# Shaping a nanobody against ribosomal protein bS6

The starting design is a 123-residue nanobody with no reliably predicted way of sitting on its target, the small ribosomal subunit protein bS6 from the Patescibacteria group. All structures and outcomes here come from computer prediction, so real binding may differ.

Target sequence: MRKYRLILVLKSDIKKEEKQKLLDDVKKWAGKISEEKVEEIGEKKFAYTIKHEKKGDYVMIRFSSERVEGDLEKRILMQNSVLRHLLIRD

Starting nanobody: QVQLQESGGGLVQAGGSLRLSCAASERLSELLAVGWFRQAPGREREFLAQIRFYDDATYYAESVKDRTTISRDNAKNTVYLEMNNLNADDTGIYFCAADRFGFDVSEETYDYWGQGTQVTVSS

In silico complex, binder last:
Amino acid sequence: MRKYRLILVLKSDIKKEEKQKLLDDVKKWAGKISEEKVEEIGEKKFAYTIKHEKKGDYVMIRFSSERVEGDLEKRILMQNSVLRHLLIRD
Amino acid sequence: QVQLQESGGGLVQAGGSLRLSCAASERLSELLAVGWFRQAPGREREFLAQIRFYDDATYYAESVKDRTTISRDNAKNTVYLEMNNLNADDTGIYFCAADRFGFDVSEETYDYWGQGTQVTVSS
Repeated sequence: MRKYRLILVLKSDIKKEEKQKLLDDVKKWAGKISEEKVEEIGEKKFAYTIKHEKKGDYVMIRFSSERVEGDLEKRILMQNSVLRHLLIRD
Repeated sequence: QVQLQESGGGLVQAGGSLRLSCAASERLSELLAVGWFRQAPGREREFLAQIRFYDDATYYAESVKDRTTISRDNAKNTVYLEMNNLNADDTGIYFCAADRFGFDVSEETYDYWGQGTQVTVSS
């Protein structure tokens, strides 16, 4: 079992239902995970513009997995509501 | 909360070198990046260098790139800034800052700041 941190920067104007569905989908796309915890960090301004946005909603998902599904990041990249992501193996 | 403490400041002769330390209250692996900044009297705080812990990438401000090195010692939870060939323009308060999200070198992404350490360069 390895511990992961997945940081997502979301468009700050997405609806609550869309955000919750995205977070649920991301956990599913990661595959077999355990001990998942979602930390709502909140809105932060960027020093530059990302996809025409000057701010984003930061969320961190911590979880454990033996092996994260190989297409997790590809699926995240396809999401218009995700401005940036970072997946870190601790 | 992450606490940062700078040390190694003081009086340095022109042409000399400095080595500053930034001790973190957590393991460096729990942080994503540490950066160094400085503020000269009457000037805005400026970025100097950053190290990212998950890939060991380093970034340097162009103005100091040729004489500056940022490094770390995981066993001591400490990040170092070394700067050579000092001159009077290097006088100021030097700060380290930690970024738990690690995306960019922007001051705005750093959530935790040290109190700063004074460096004074004499002729």

Residues are numbered sequentially along each chain, without an antibody numbering scheme. Each step edits the current lead, meaning the best design so far, and is compared with it.

## The CDR2 and CDR3 loops

Step 1 makes Y54H/F101W, replacing Tyr54 in CDR2 and Phe101 in CDR3, neither of which has a defined partner yet. The pair underperforms in silico and is dropped. The variant also lacks a dependable pose, so contacts cannot explain the difference.

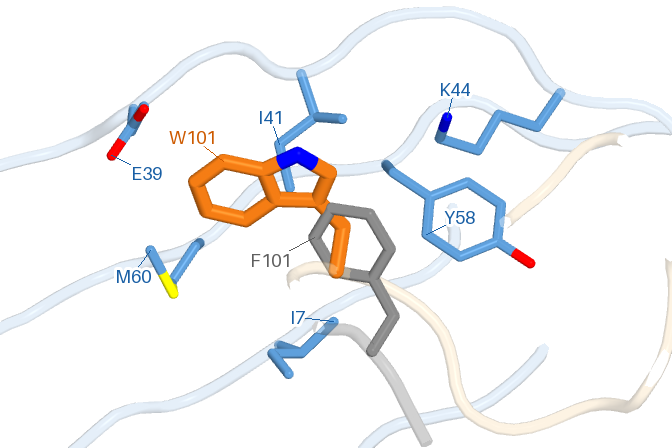
F101W, with the old side chain in gray, the new one in orange, and target residues including Ile41, Lys44 and Tyr58 in blue. These views use one predicted model apiece and draw its polar contacts as dashes; the description keeps to bonds found in a majority of the models.

Step 2 tries Y54H/D99T on the same unplaced design, this time removing an acidic side chain from CDR3. This combination is predicted to boost binding and becomes the current lead. A pose emerges in which His54 rests against the target's Ile88, while Thr99 makes no lasting contact. Losing the charge might change how CDR3 folds, but neither edit can be credited alone.

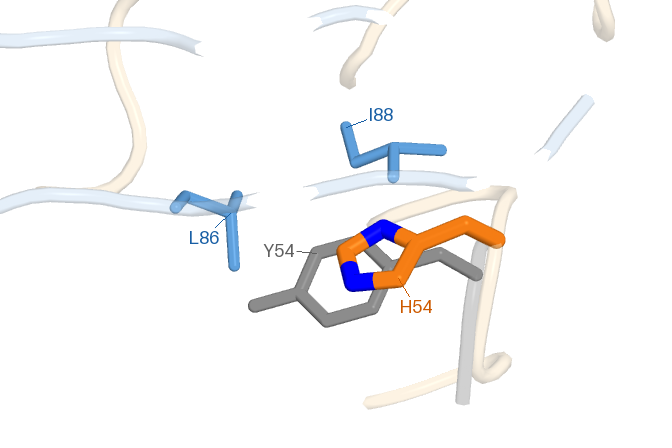
Y54H beside the target's Leu86 and Ile88.

Step 3 is R52V/F101W. The binder's Arg52 has no consistent partner, and its Phe101 lies against the target's Ile41, Lys44 and Tyr58. Together the edits are expected to reduce affinity, so neither is kept. Trp101 meets the same residues, Val52 stays unengaged, and His54 adds contact with the target's Leu86. Nothing in these contacts accounts for the decline.

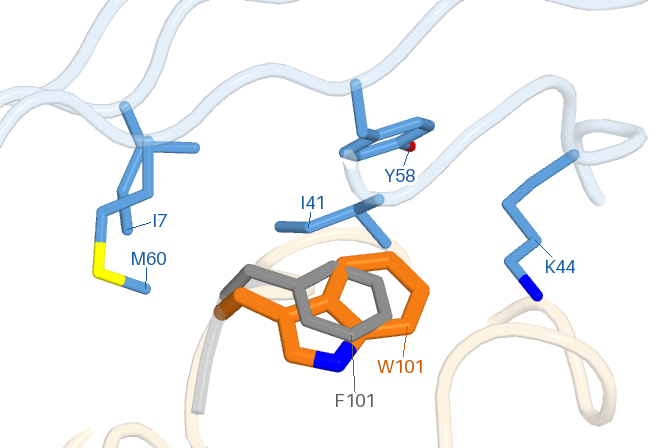
F101W among the target's Ile41, Lys44, Tyr58 and Met60.

## CDR1 and the strand around target Leu86

Step 4, L32Q, changes a CDR1 leucine that leans on the target's Leu86. The edit is predicted to be severely damaging, and Leu32 stays. With glutamine there, the nanobody can no longer be placed reliably. The side chains are similar in size, so a likely cause is the polar amide, which would give up water to sit against a leucine that offers no side-chain hydrogen bond in return.

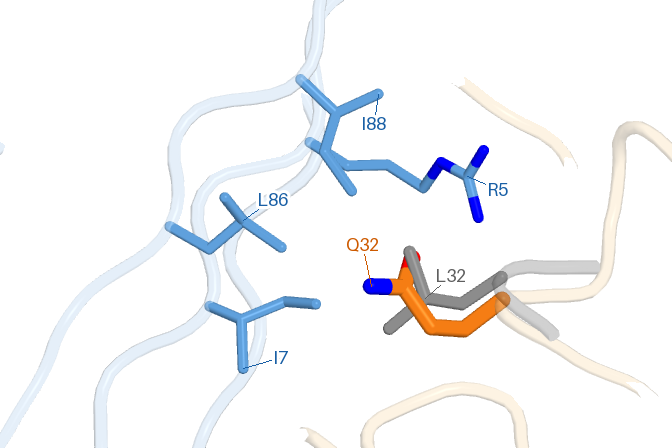
L32Q near the target's Arg5, Ile7, Leu86 and Ile88.

## CDR3 along target residues Lys44 to Tyr48

In step 5, S106R replaces a serine that hydrogen-bonds to the backbone of the target's Lys45. The variant underperforms the current lead in silico and is set aside. Arg106 lies across the target's Phe46, Ala47 and Tyr48, and the binder's Arg100 gains a salt bridge to target Glu39. However, the binder's Glu108 loses its packing against Lys45 and its hydrogen bond to that backbone. The long arginine may be displacing a useful neighbor.

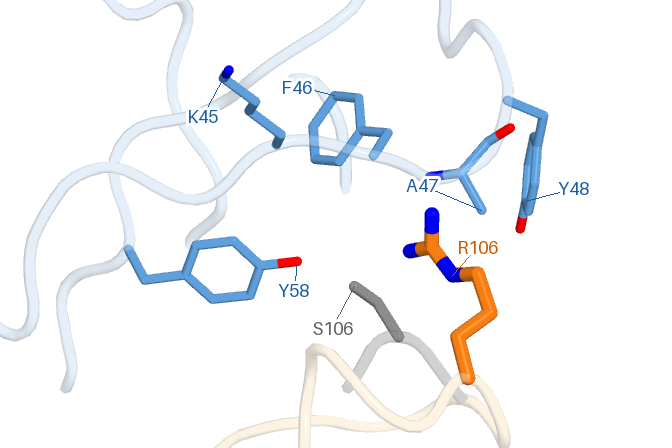
S106R alongside the target's Lys45, Phe46, Ala47 and Tyr48.

Step 6, S106G/T109M, changes that same serine along with Thr109, which touches the target's Lys44 and Tyr58. The pair is predicted to stabilize the complex, and both edits carry forward. Gly106 only grazes target Ala47, while Met109 keeps the threonine's partners and also reaches target Phe46. The binder's Arg100 pairs with target Glu39 and its Asp104 bonds to the Ala47 backbone, although Leu32 leaves target Leu86. Methionine's nonpolar reach and glycine's flexibility could each contribute.

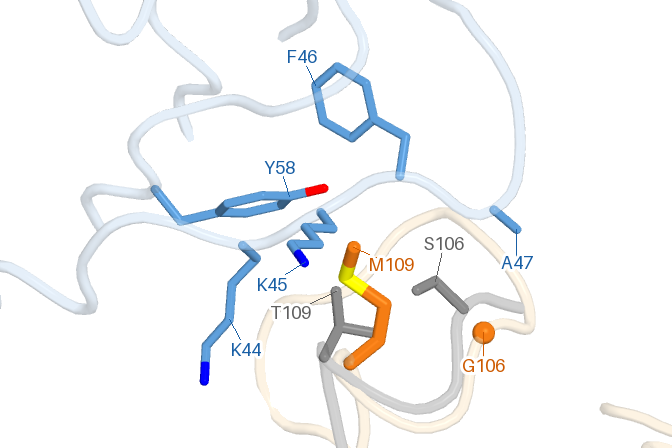
T109M and S106G with the target's Lys44, Lys45, Phe46, Ala47 and Tyr58.

Step 7 makes D104R/E108D. Asp104 bonds to the backbone of target Ala47 and contacts Ala47 and Tyr48, while Glu108 lies along the target's Lys44 and Lys45 and bonds to the latter's backbone. Binding is predicted to diminish sharply, and the lead stands. Arg104 hydrogen-bonds to Tyr48 but brings positive charge near the target's Arg84, and the shorter Asp108 only brushes the surface. The binder's Leu32 regains Leu86, but Arg100 loses Glu39 and Met109 loses Phe46. Repulsion and lost reach are both plausible causes.

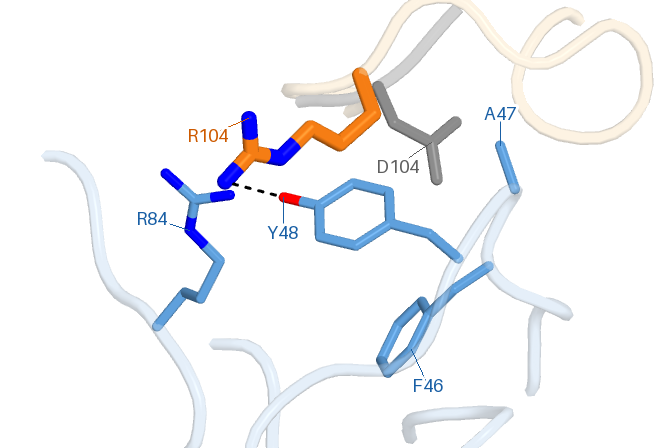
D104R near the target's Ala47, Tyr48 and Arg84.

Step 8, D111F, replaces a CDR3 aspartate in marginal contact with the target's Lys44. It is predicted to destabilize the complex greatly and is discarded. No trustworthy pose remains, which so faint a contact hardly explains. Aspartate may complement the nearby lysine's charge or support the loop's shape in a way that phenylalanine cannot.

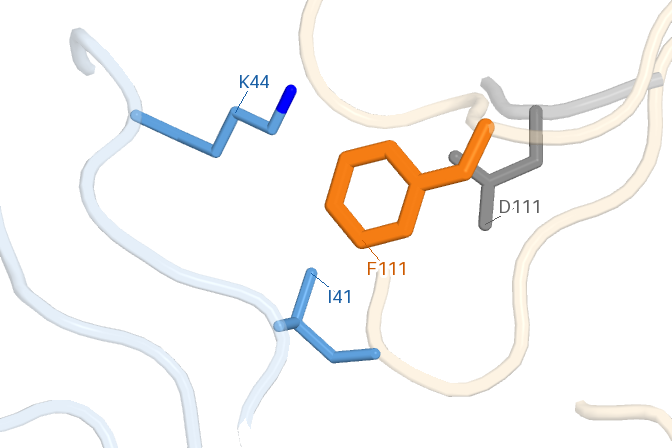
D111F with the target's Ile41 and Lys44.

## The CDR3 aromatics on the target's sheet

Step 9 makes F101W alone, where the binder's phenylalanine still meets the target's Ile41, Lys44 and Tyr58. This variant outperforms the current lead in silico and replaces it. Trp101 keeps those partners and Leu32 returns to target Leu86, while Arg100 loses its bridge to target Glu39 and Met109 slips off target Phe46. The larger ring probably covers this patch more fully. In steps 1 and 3, the companion edits or the different background may have masked that benefit.

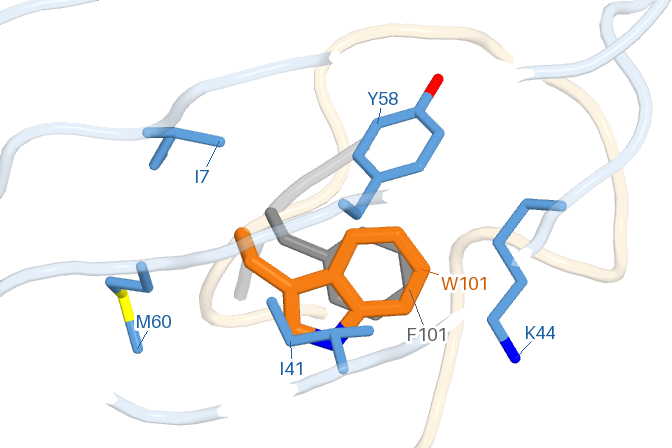
F101W against the target's Ile7, Ile41, Lys44 and Tyr58.

Step 10 is L31D/F103Y. The backbone of Leu31 hydrogen-bonds to the target's Arg5, and Phe103 nestles among the target's Ile7, Val9, Arg84, His85 and Leu86. A large drop in affinity is expected, so both edits are left behind. The variant has no well-defined placement. A new charge in CDR1, a hydroxyl in a largely nonpolar site, or both could be responsible.

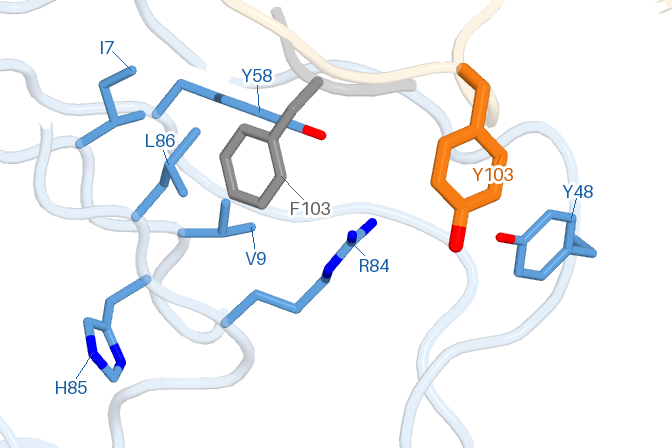
F103Y, overlaid on the earlier design's pose, with target residues including Ile7, Val9, Arg84 and Leu86.

Step 11, R100K/F103Y, combines the same ring change with an edit to Arg100, which sits near the like-charged Arg62 of the target. The pair is predicted to be damaging and is not adopted. Lys100 gains a backbone hydrogen bond to target Arg5 but remains close to Arg62. Tyr103 makes a backbone hydrogen bond with target Arg84 and still touches Arg84 and Leu86, yet loses Ile7, Val9 and His85. This suggests that the hydroxyl shifts the ring off its hydrophobic seat, though the edit is not isolated.

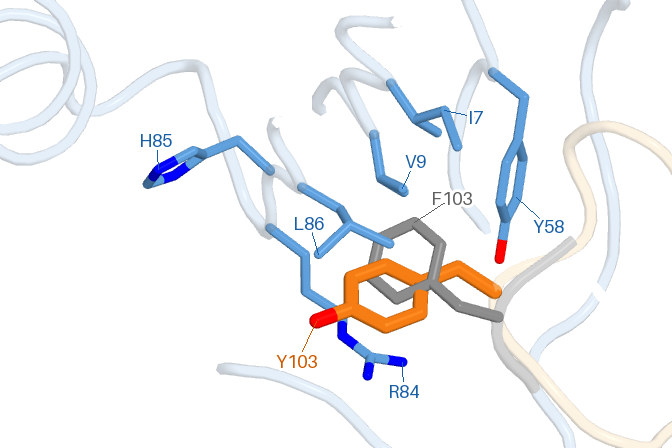
F103Y among the target's Ile7, Val9, Arg84, His85 and Leu86.

## Around target Arg84

Step 12 makes A33T/R52V. Ala33 in CDR1 has no persistent contact, and Arg52 in CDR2 now lies near the target's positively charged Arg84. The edits are expected to enhance affinity, and both join the current lead.

Neither new side chain holds on to the target. Instead, Arg100 gains a backbone hydrogen bond to target Arg5, and Asp104 trades its bond with target Ala47 for one with Tyr58 while settling against Arg84. Met109 lets go of target Lys44. Relief of repulsion is a reasonable guess, and would fit step 3, where Arg52 showed no such proximity, but Thr33 may also matter.

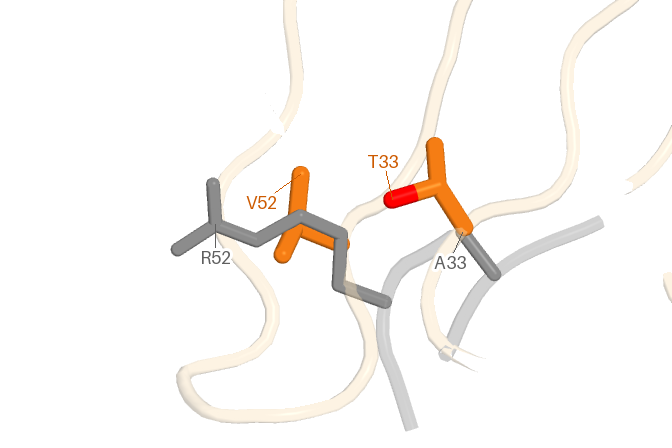
R52V and A33T, with no target residue close enough to be drawn.

Step 13, D104Y, replaces the aspartate that now hydrogen-bonds to the target's Tyr58 and forms a salt bridge with its Arg84. In silico, the variant underperforms by a wide margin, and Asp104 remains. The predicted pose becomes unreliable. Tyrosine is bulky and neutral, so it probably crowds the site while leaving Arg84 without its countercharge.

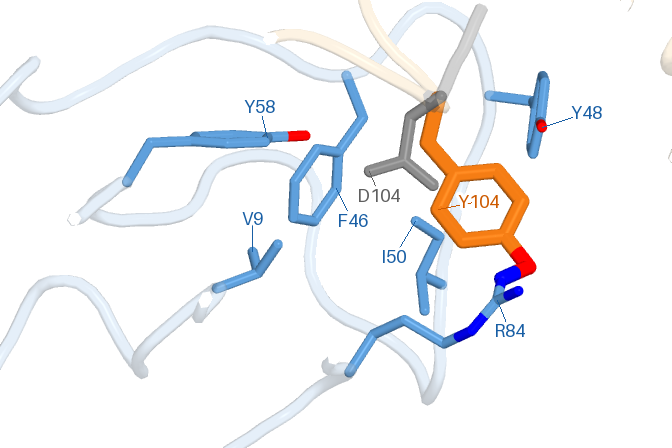
D104Y surrounded by the target's Phe46, Tyr48, Tyr58 and Arg84.

## The strands carrying target Ile41 and Met60

Step 14 is F53I/R100W. The binder's Phe53 has no regular partner, while Arg100 bonds through its backbone to target Arg5 and sits near target Arg62. These edits are predicted to diminish binding, leaving the lead unchanged. Trp100 keeps the backbone bond and spreads over the target's Glu39, Ile41, Met60 and Arg62. Ile53 stays unengaged, and neighboring His54 loses target Leu86. A disturbed CDR2 might outweigh the added packing, but the contacts do not settle the cause.

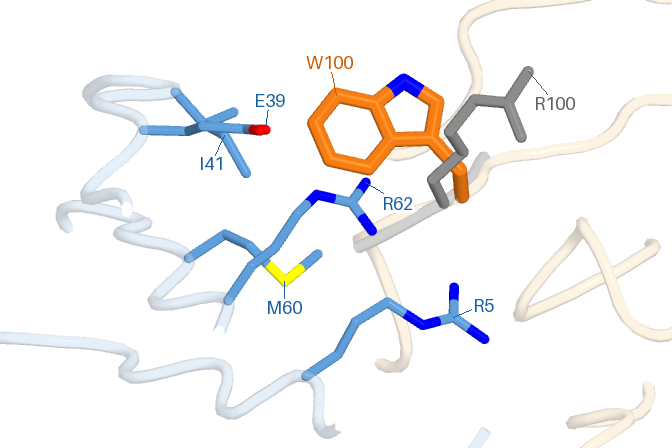
R100W with the target's Arg5, Glu39, Ile41, Met60 and Arg62.

Step 15 makes H54Y/W101V. His54 rests on the target's Leu86 and Ile88, and Trp101 on its Ile41, Lys44 and Tyr58. The complex is predicted to be destabilized, so the lead keeps both residues.

Tyr54 retains the histidine's partners, while Val101 touches the target's Ile7, Ile41, Tyr58 and Met60. Target Lys44 now meets the binder's Met109 and forms a salt bridge with Asp111. Meanwhile, the binder's Leu32, Arg100 and Phe103 lose Ile88, Arg5 and Ile7, respectively. The smaller valine may let the interface shift, although Tyr54 could share the responsibility.

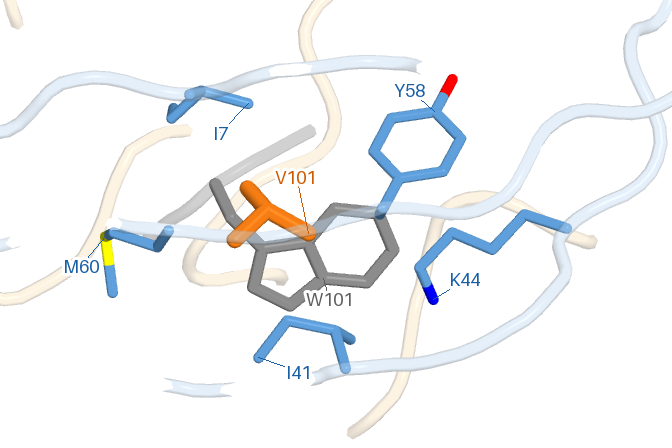
W101V among the target's Ile7, Ile41, Lys44, Tyr58 and Met60.

## Polar contacts at target Arg5 and Arg84

Step 16, S29N/D104G, changes a CDR1 serine whose backbone bonds to target Arg5, along with the aspartate that engages target Tyr58 and Arg84. The pair is expected to reduce affinity substantially and is rejected. Asn29 preserves the backbone bond, but Gly104 has no sustained contact. The binder's Phe103, Val105 and Glu108 also lose packing against His85, Tyr48 and Lys45, respectively. Read with steps 7 and 13, this suggests that Asp104 helps hold much of CDR3 in place.

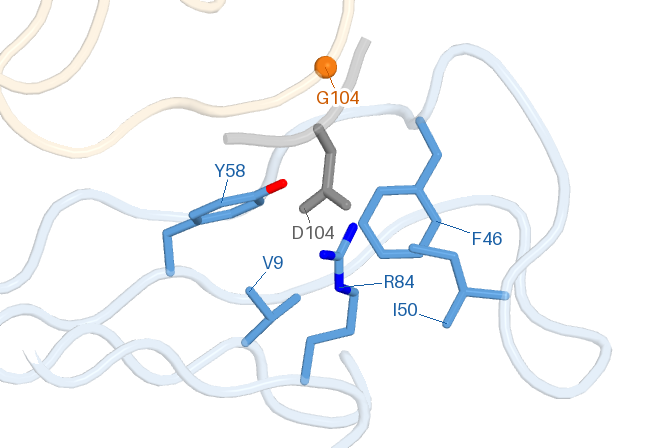
D104G near the target's Val9, Phe46, Tyr58 and Arg84.

## The whole interface

The best design overall is the lead from step 12, carrying A33T/R52V/Y54H/D99T/F101W/S106G/T109M. It far outperforms the start in silico and has a confidently predicted interface.

Final nanobody: QVQLQESGGGLVQAGGSLRLSCAASERLSELLTVGWFRQAPGREREFLAQIVFHDDATYYAESVKDRTTISRDNAKNTVYLEMNNLNADDTGIYFCAATRWGFDVGEEMYDYWGQGTQVTVSS

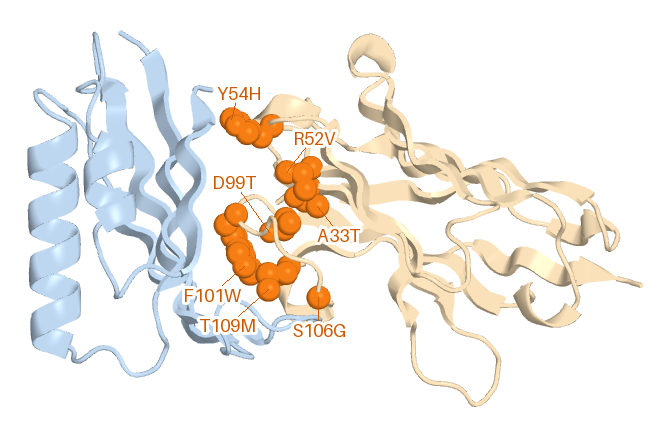
The whole final complex, with the target in pale blue, the binder in pale orange, and side chains that differ from the start as orange spheres.

The predictions favor a binder that covers the nonpolar face of the target's strands. That means tryptophan at 101 against target Ile41, Lys44 and Tyr58, phenylalanine at 103 against target Ile7, Val9 and Leu86, and Leu32 and His54 over target Leu86 and Ile88. Methionine at 109, introduced with glycine at 106, extends the coverage to target Phe46.

Polar contacts appear to position that packing. Aspartate is favored at 104, where it engages target Arg84 and Tyr58, and glutamate at 108 has the length to reach the backbone of target Lys45. Val105 pairs backbone to backbone with target Ala47, while the backbones of binder residues 29, 31 and 100 bond to target Arg5.

The predictions disfavor glutamine at 32, replacing Asp104, and phenylalanine in place of Asp111. Evidence from paired edits also argues against tyrosine at 103 and positive charge near target Arg84. Bulk needs care too: variants with arginine at 106 or tryptophan at 100 touch more of the target locally, yet lose contacts elsewhere and are predicted to bind less well.